Researcher: The target is a cupin from Bacillaceae: MKLLSFQVESGRLITDFGSDFVHQLVTRFEGEAAVSLVHLPPGGTIGMHEARVPQLMIVCCGSAEVCGSNSRFSSVKAGDAAFWTTGERHETISDEGMTALILESPVLKEQDFKL

The starting binder is a nanobody: QVQLQESGGGLVQPGGSLRLSCAASGDISSIRVVGWYRQAPGHQRELVAVKVGERYEAYTESVKGRFTISRDNARKMVYLQMNSLKPEDTAVYYCNAAPTFSFIIDLGAPDYWGQGTQVTVSS

Structure prediction before any mutation:
């Protein structure tokens, strides 16, 4: 499991054309993908399972605890993300509830998210 | 309905090779994903290899460069070529087929599984 941050502090301010937003490129790729929203209620879970393809979970609101191959949970909140590789067992638990965007694609690679 | 049957397991020495075969029967037209899983005694079943469509393959780290998954749609066959076999590759190997690679989309839809074939790597 790799933890990522897309917090405002890691973005770039864009002022072109009189703009005033912060841009953060999540990824760029060509290939097949599934993109989903997941809404966990308070006390909700995405149960332990193996990833068939690489997947990126971006927390949109709320918070969760996530784990990967080492079975140690880490906290994630809005603007944070977790990346799991093919075959990696993983689980998500949310005490307060969470909405996340999940990107699943066979073409995603861990190096696409290295700085 | 899809039915899967594995063959080609056996006893092999370290450094040897085996080719596993998986025969599919029934309507495979909706199957996007094929894979091989393995289970050693006292361990959970683990993903070994997955193939999505014609072009995309992925492998668990311990078998990269040694194992190759392939699919022959005309013959309704899935293969796992296993080279440079090690004692830690000893397991029951299972063929798997699914409509999609997405766990989220596939929730509540059953995967198809074979009965397994034993691979034993020992001197």
């Amino acid at each position: 499991m790799k933890l990522l941050s897309f917090q405002v502090e890691s973005g770039r301010l864009i002022t072109d054309f009189g703009s005033d937003f912060v841009h953060q490129l999540v990824t760029r790729f060509e290939g097949e993908a599934a993109v989903s929203l997941v809404h966990l209620p308070p006390g909700g879970t995405i149960g332990m399972h193996e990833a068939r393809v690489p997947q990126l979970m971006i927390v949109c609101c709320g918070s969760a605890e996530v784990c990967g191959s080492n079975s140690r949970f880490s906290s994630v909140k809005a603007g944070d993300a977790a990346f799991w590789t093919t075959g990696e067992r993983h689980e998500t638990i949310s005490d307060e509830g969470m909405t996340a965007l999940i990107l699943e694609s066979p073409v995603l690679k861990e190096q696409d998210f290295k700085l | 309905q899809v039915q899967l049957q594995e063959s080609g397991g056996g006893l092999v020495q370290p450094g040897g090779s085996l080719r596993l075969s998986c025969a599919a029967s029934g309507d495979i037209s909706s199957i996007r994903v094929v894979g091989w899983y393995r289970q050693a005694p006292g361990h959970q079943r683990e993903l070994v290899a997955v193939k999505v469509g014609e072009r995309y393959e992925a492998y668990t780290e311990s078998v990269k460069g040694r194992f190759t998954i392939s699919r022959d749609n005309a013959r309704k066959m899935v293969y796992l070529q296993m080279n440079s076999l090690k004692p830690e590759d000893t397991a029951v190997y299972y063929c798997n087929a699914a409509p999609t690679f997405s766990f989220i989309i596939d929730l509540g839809a059953p995967d198809y599984w074979g009965q397994g074939t034993q691979v034993t790597v020992s001197s």

Where do they meet?

Modeller: The nanobody's CDR3 lies against target strand residues, including Ala34, His49, Ile102 and Glu104, and reaches the target's loop residue Arg52. CDR2 meets target Thr86 and Pro106, CDR1 meets target Glu32, and the framework touches target Glu50. Numbering runs sequentially along each chain, without an antibody scheme. All structures and changes in binding here are computed, not measured.

Researcher: Binder Thr100 makes a backbone hydrogen bond to target Arg52. What does Thr100Ser do to engagement?

Modeller: Probably nothing. Serine keeps that bond, so threonine's methyl group seems dispensable. The starting design stays.

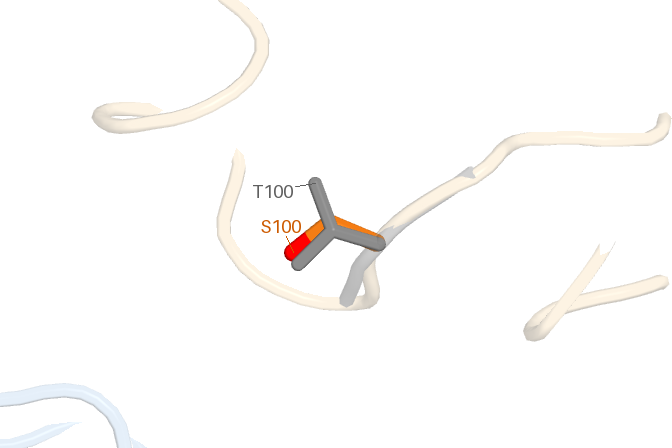
Thr100Ser, with the old side chain gray and the new one orange; target residues, blue elsewhere, are too distant to be drawn. Here and below, any dashes link polar atoms that lie close in one sampled model; a bond that most other predictions lack is treated as absent in the text.

Researcher: Binder Ala98 grazes target Arg52. How does Ala98Trp compare with the best design so far?

Modeller: It probably matches it, and is not kept. Tryptophan and other CDR3 residues gain contacts with target Arg52, but binder Asp111 loses its salt bridge there, perhaps cancelling the gain.

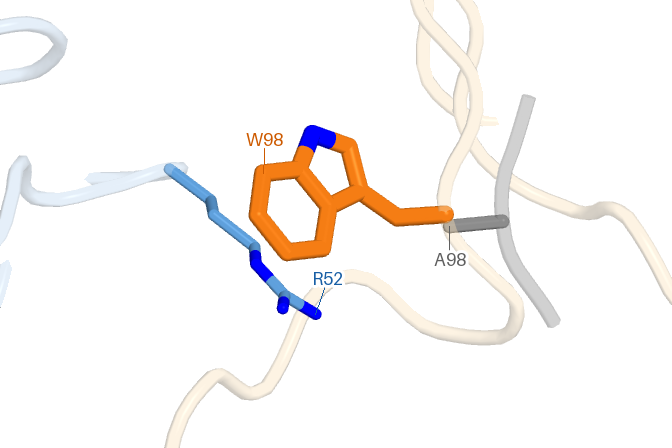
Ala98Trp beside target Arg52.

Researcher: Binder Arg32 forms a salt bridge with target Glu32. How would you rate Arg32His?

Modeller: Beneficial, most likely, and it is carried forward. Histidine hydrogen-bonds to that glutamate and rests against it. A compact ring may fit here better than a long, flexible charged chain.

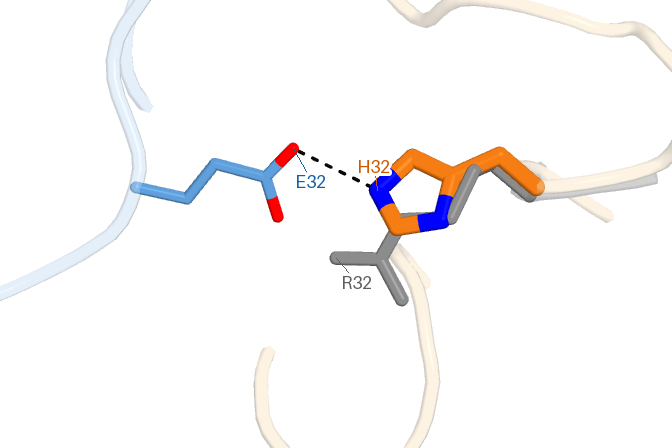
Arg32His beside target Glu32.

Researcher: Binder Tyr59 only brushes target Thr86. What do you predict for Tyr59Asn?

Modeller: Probably no change in engagement, so tyrosine stays. Asparagine makes no lasting contact, and the binder loses some packing against target Arg52 and Gly31. The position seems peripheral.

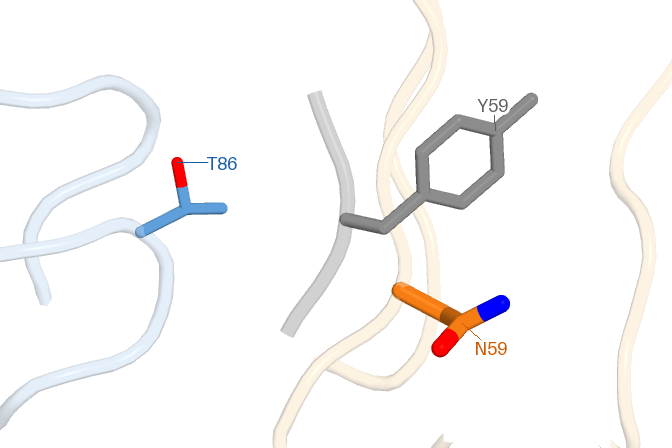
Tyr59Asn near target Thr86.

Researcher: Binder Ala58 rests on target Thr86, and Thr100 has its backbone bond to target Arg52. How does Ala58Ser with Thr100Ser compare?

Modeller: It probably outperforms the best design so far, and both substitutions are kept. Ser58 adds a hydrogen bond to target Thr86, while Ser100 retains the backbone bond. Since Thr100Ser alone looked neutral earlier, the new hydroxyl at 58 is the likelier cause.

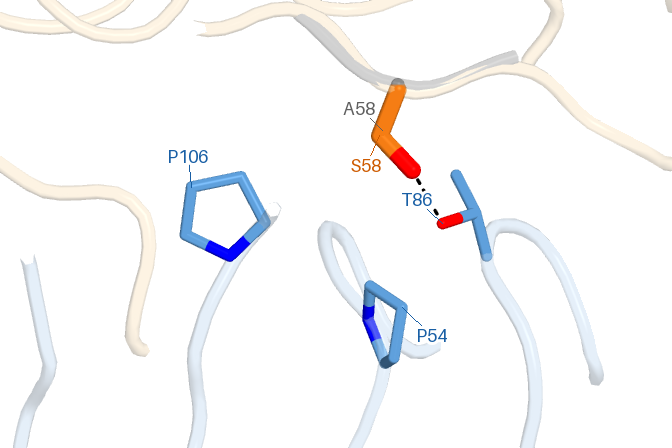
Ala58Ser among target Pro54, Thr86 and Pro106.

Researcher: Binder Ala98 lies just within reach of target Arg52, and Phe103 leans on target His49. Rate Ala98Glu with Phe103Gln.

Modeller: Very harmful, most likely, so both are dropped. Glu98 forms a salt bridge with target Arg52 as binder Asp111 loses its own. Gln103 bonds to the backbone of target Glu50 and touches the arginine. Burying polar groups may cost more than these bonds repay, but neither substitution can be blamed alone.

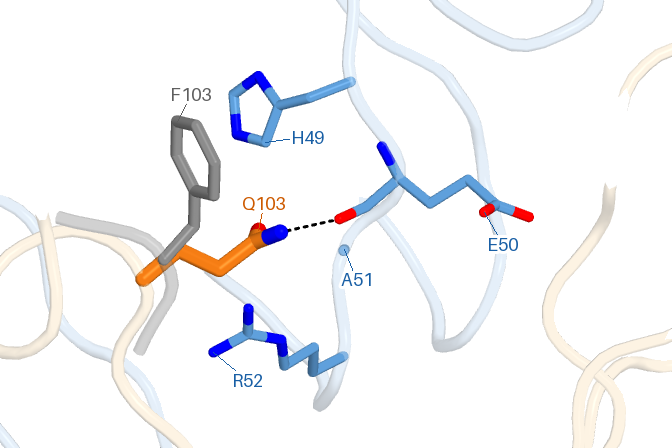
Phe103Gln with target His49, Glu50, Ala51 and Arg52.

Researcher: Binder Ser58 hydrogen-bonds to target Thr86, and Ser102 to target Glu104. What follows from Ser58Ala with Ser102Lys?

Modeller: Probably much weaker engagement, so both serines stay. The mutant cannot be placed reliably on the target. Alanine was accommodated at 58 before, so I suspect lysine is too long for position 102 despite the nearby acid, though its effect is not isolated.

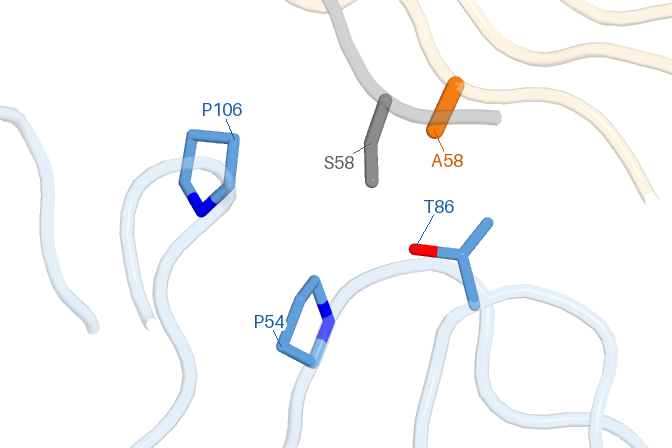
Ser58Ala with target Pro54, Thr86 and Pro106.

Researcher: Binder Val52 touches target Pro106, while Phe101 nestles among target Glu32, Ala33, Ala34, Val53 and Glu104. Evaluate Val52Met with Phe101Glu.

Modeller: It probably falls far below the best design so far and is discarded. No trustworthy arrangement emerges. Replacing an aromatic ring with an acid between two target glutamates could lose packing and add repulsion, although the methionine may also contribute.

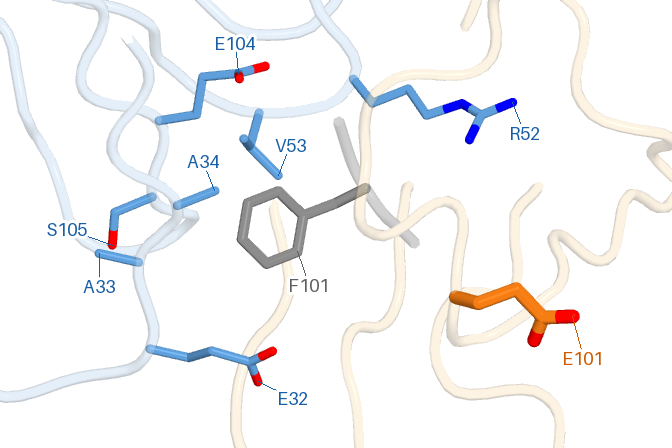
Phe101Glu, laid onto the earlier design's pose, with target Glu32, Ala34, Val53 and Glu104 among the surrounding residues.

Researcher: Binder Val50 lightly touches target Arg52 and Val53. How do you rate Val50Gly?

Modeller: Strongly harmful, most likely, so valine stays. Glycine has no stable contact, binder Leu47 comes off target Arg52, and binder Ser58 loses its bond to target Thr86. Valine may support its neighbours in a way its slight direct contact conceals.

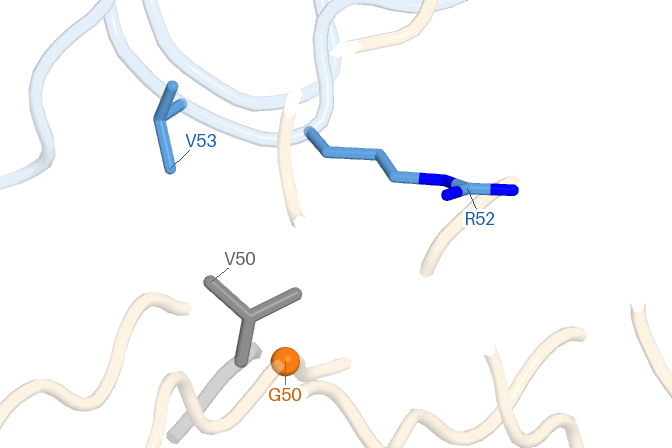
Val50Gly near target Arg52 and Val53.

Researcher: Binder Ser58 bonds to target Thr86, and Ser100 has the backbone bond to target Arg52. Predict the effect of Ser58Arg with Ser100Pro.

Modeller: Engagement is probably far weaker, and neither is kept. There is no dependable model of the contacts. Arginine might crowd its site, or proline might distort CDR3, but the effects cannot be separated.

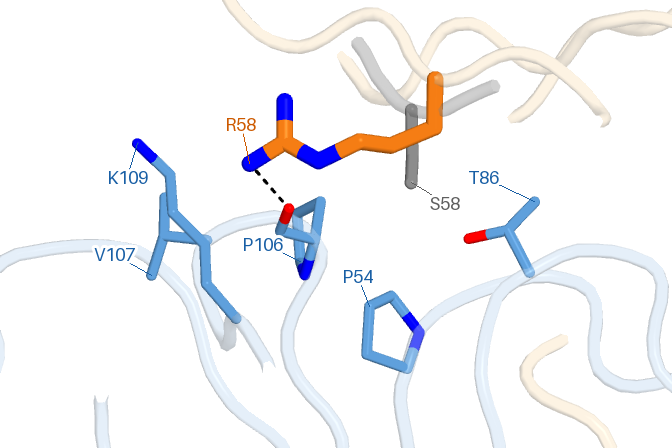
Ser58Arg with target Pro54, Thr86, Pro106, Val107 and Lys109.

Researcher: Binder Ser58 both touches and hydrogen-bonds to target Thr86. How does Ser58Thr compare?

Modeller: It probably outperforms the best design so far, and replaces it. Threonine keeps the bond and adds packing against target Val53, Pro54 and Pro106, while binder Leu47 settles against target Thr86. The extra methyl group plausibly fills a small nonpolar hollow.

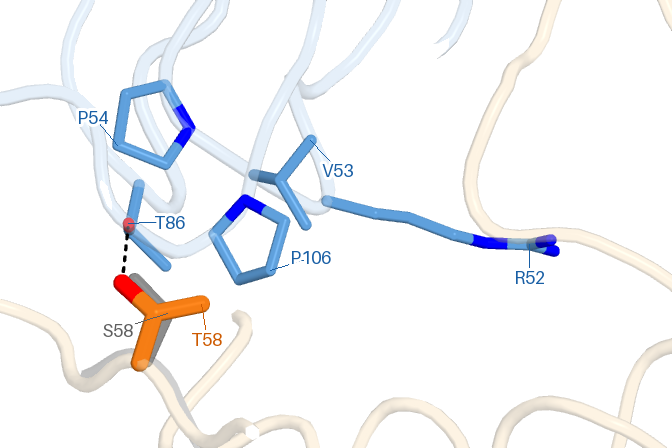
Ser58Thr among target Arg52, Val53, Pro54, Thr86 and Pro106.

Researcher: Binder His32 bonds to and rests on target Glu32, and Ala98 skims target Arg52. Rate His32Arg with Ala98Leu.

Modeller: Harmful, most likely, so neither is adopted. Arg32 regains its salt bridge, and Leu98 presses on target Arg52, which loses its bridge to binder Asp111. Binder Leu47 also leaves target Thr86. This fits the earlier preference for histidine, but leucine may share the blame.

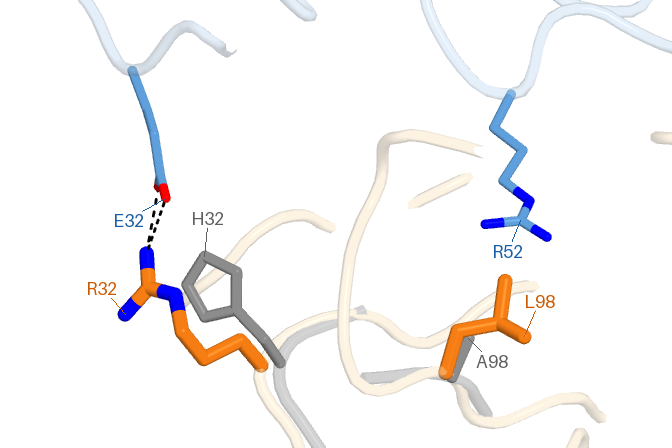
His32Arg and Ala98Leu with target Glu32 and Arg52.

Researcher: Binder Tyr56 lies against target Gly31, Glu32, Pro106 and Val107, and Tyr59 brushes target Thr86. What would Tyr56Phe with Tyr59Arg do?

Modeller: Probably leave engagement unchanged, so the tyrosines stay. Both new residues keep the old contacts, though binder Leu47 slips off target Thr86. At 56, the ring seems to matter more than the hydroxyl.

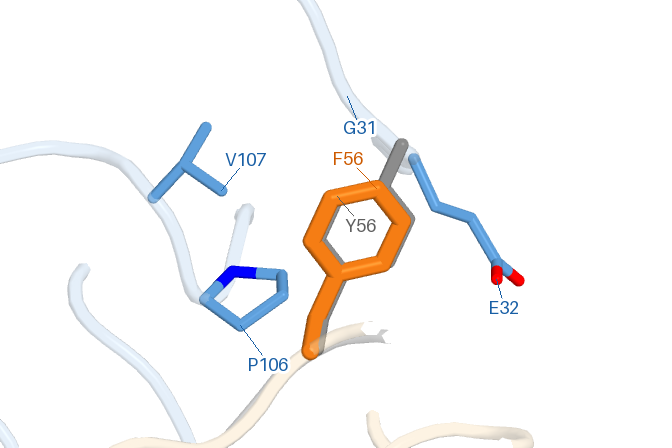
Tyr56Phe with target Gly31, Glu32, Pro106 and Val107.

Researcher: With binder Tyr59 at the edge of target Thr86 and Phe103 against target His49, how does Tyr59Ser with Phe103Ala fare?

Modeller: It probably ties with the best design so far, which stands. Both small residues make only glancing contact, and binder Leu47 again leaves target Thr86. The ring at 103 appears dispensable, so its removal alone is unlikely to explain the Ala98Glu and Phe103Gln result.

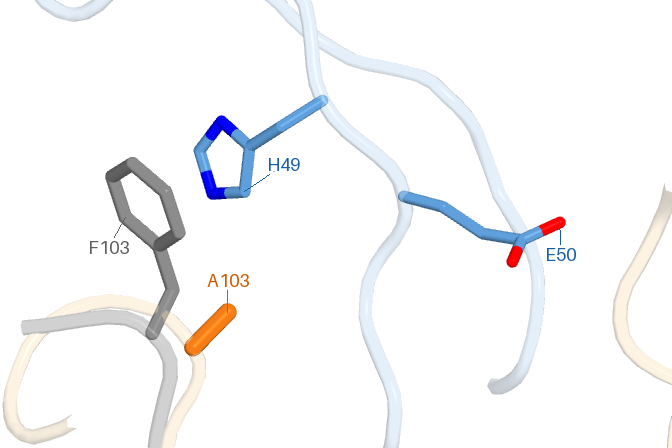
Phe103Ala near target His49 and Glu50.

Researcher: Binder Val50 now sits against target Arg52. How would you rate Val50Asp?

Modeller: Very harmful, most likely, and it is rejected. Aspartate forms a salt bridge with that arginine and other contacts appear, but binder Ser100 loses its backbone bond and Thr58 comes off target Pro54. Together with the glycine result, this suggests the position needs nonpolar bulk, which a charge pair cannot replace.

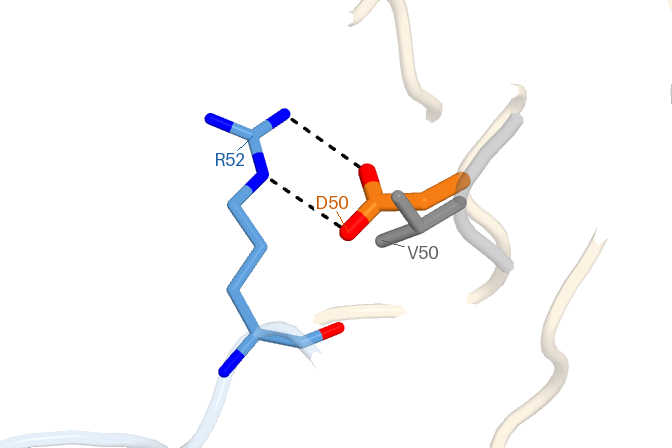
Val50Asp beside target Arg52.

Researcher: Binder Ile104 contacts target Ile102. What do you expect from Ile104Leu?

Modeller: Probably the same engagement, so isoleucine stays. Leucine only skims target Ser36, Val38, Ile102 and Glu104, suggesting that a precise fit matters little here.

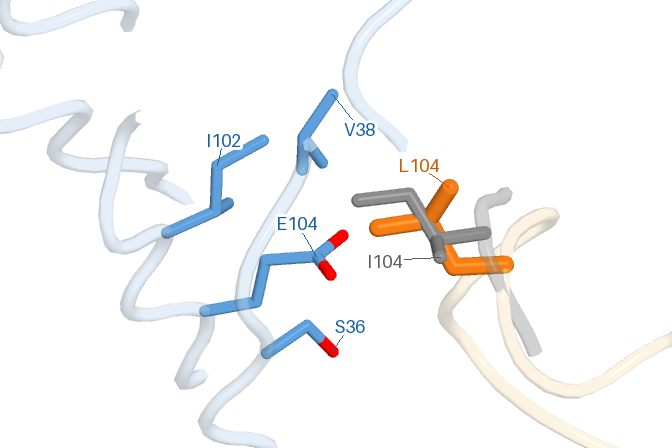
Ile104Leu with target Ser36, Val38, Ile102 and Glu104.

Researcher: Binder Phe101 covers the target patch around Ala34 and Val53, between Glu32 and Glu104. Evaluate Phe101Tyr.

Modeller: It probably matches the best design so far and is not taken up. Tyrosine retains most of the packing and hydrogen-bonds to target Glu32 and the backbone of target Ala34, while binder Asp106 loses its salt bridge. The new bonds may merely repay the cost of taking the hydroxyl out of water.

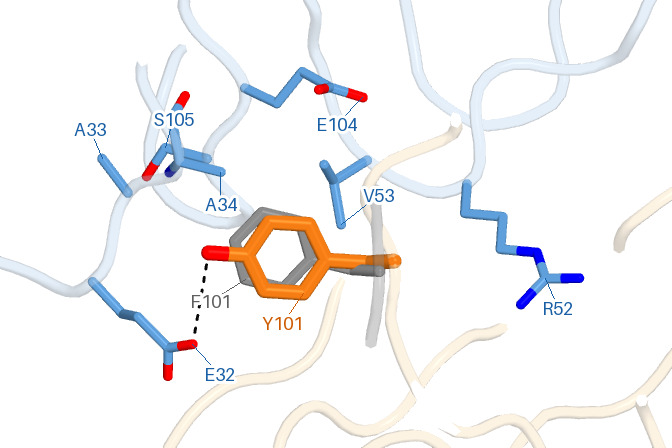
Phe101Tyr among target residues including Glu32, Ala34, Val53 and Glu104.

Researcher: Binder Asp106 makes that salt bridge with target Arg52. Rate Asp106Ser.

Modeller: Neutral, most likely, so aspartate stays. Serine hardly reaches the arginine, while binder Phe103 gains a backbone bond to target Glu104. That bond, or the remaining bridge from binder Asp111, may cover the loss.

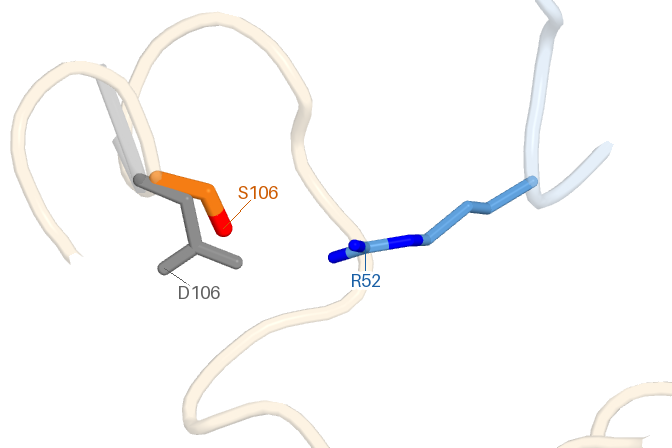
Asp106Ser near target Arg52.

Researcher: Which design is best overall?

Modeller: The one carrying Arg32His, Ala58Thr and Thr100Ser: QVQLQESGGGLVQPGGSLRLSCAASGDISSIHVVGWYRQAPGHQRELVAVKVGERYETYTESVKGRFTISRDNARKMVYLQMNSLKPEDTAVYYCNAAPSFSFIIDLGAPDYWGQGTQVTVSS

It is predicted to bind far better than the starting design, with moderate confidence in the modelled interface.

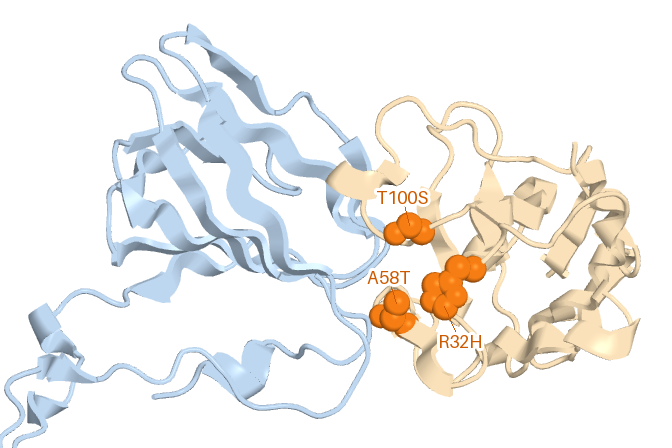
The final complex, with the target pale blue, the binder pale orange and side chains that differ from the start as orange spheres.

Researcher: What does this target want from a binder?

Modeller: The predictions favor histidine at binder position 32, against target Glu32, and threonine at 58, pairing a hydroxyl for target Thr86 with a methyl for the nonpolar residues nearby. They favor keeping valine at binder position 50. They also support aromatic rings at binder positions 56 and 101 and a small hydrogen-bond donor at 102, though less directly. Target Arg52 is held by a backbone bond from binder position 100 and by CDR3 aspartates, and extra contacts with it bring no predicted gain. Binder positions 59, 103, 104 and 106 allow some variation.

The predictions argue against glycine or aspartate at binder position 50. On the weaker evidence of paired substitutions, they also disfavor acids at 98 and 101, long basic side chains at 58 and 102, and proline at 100. Overall, they favor a close fit over additional salt bridges.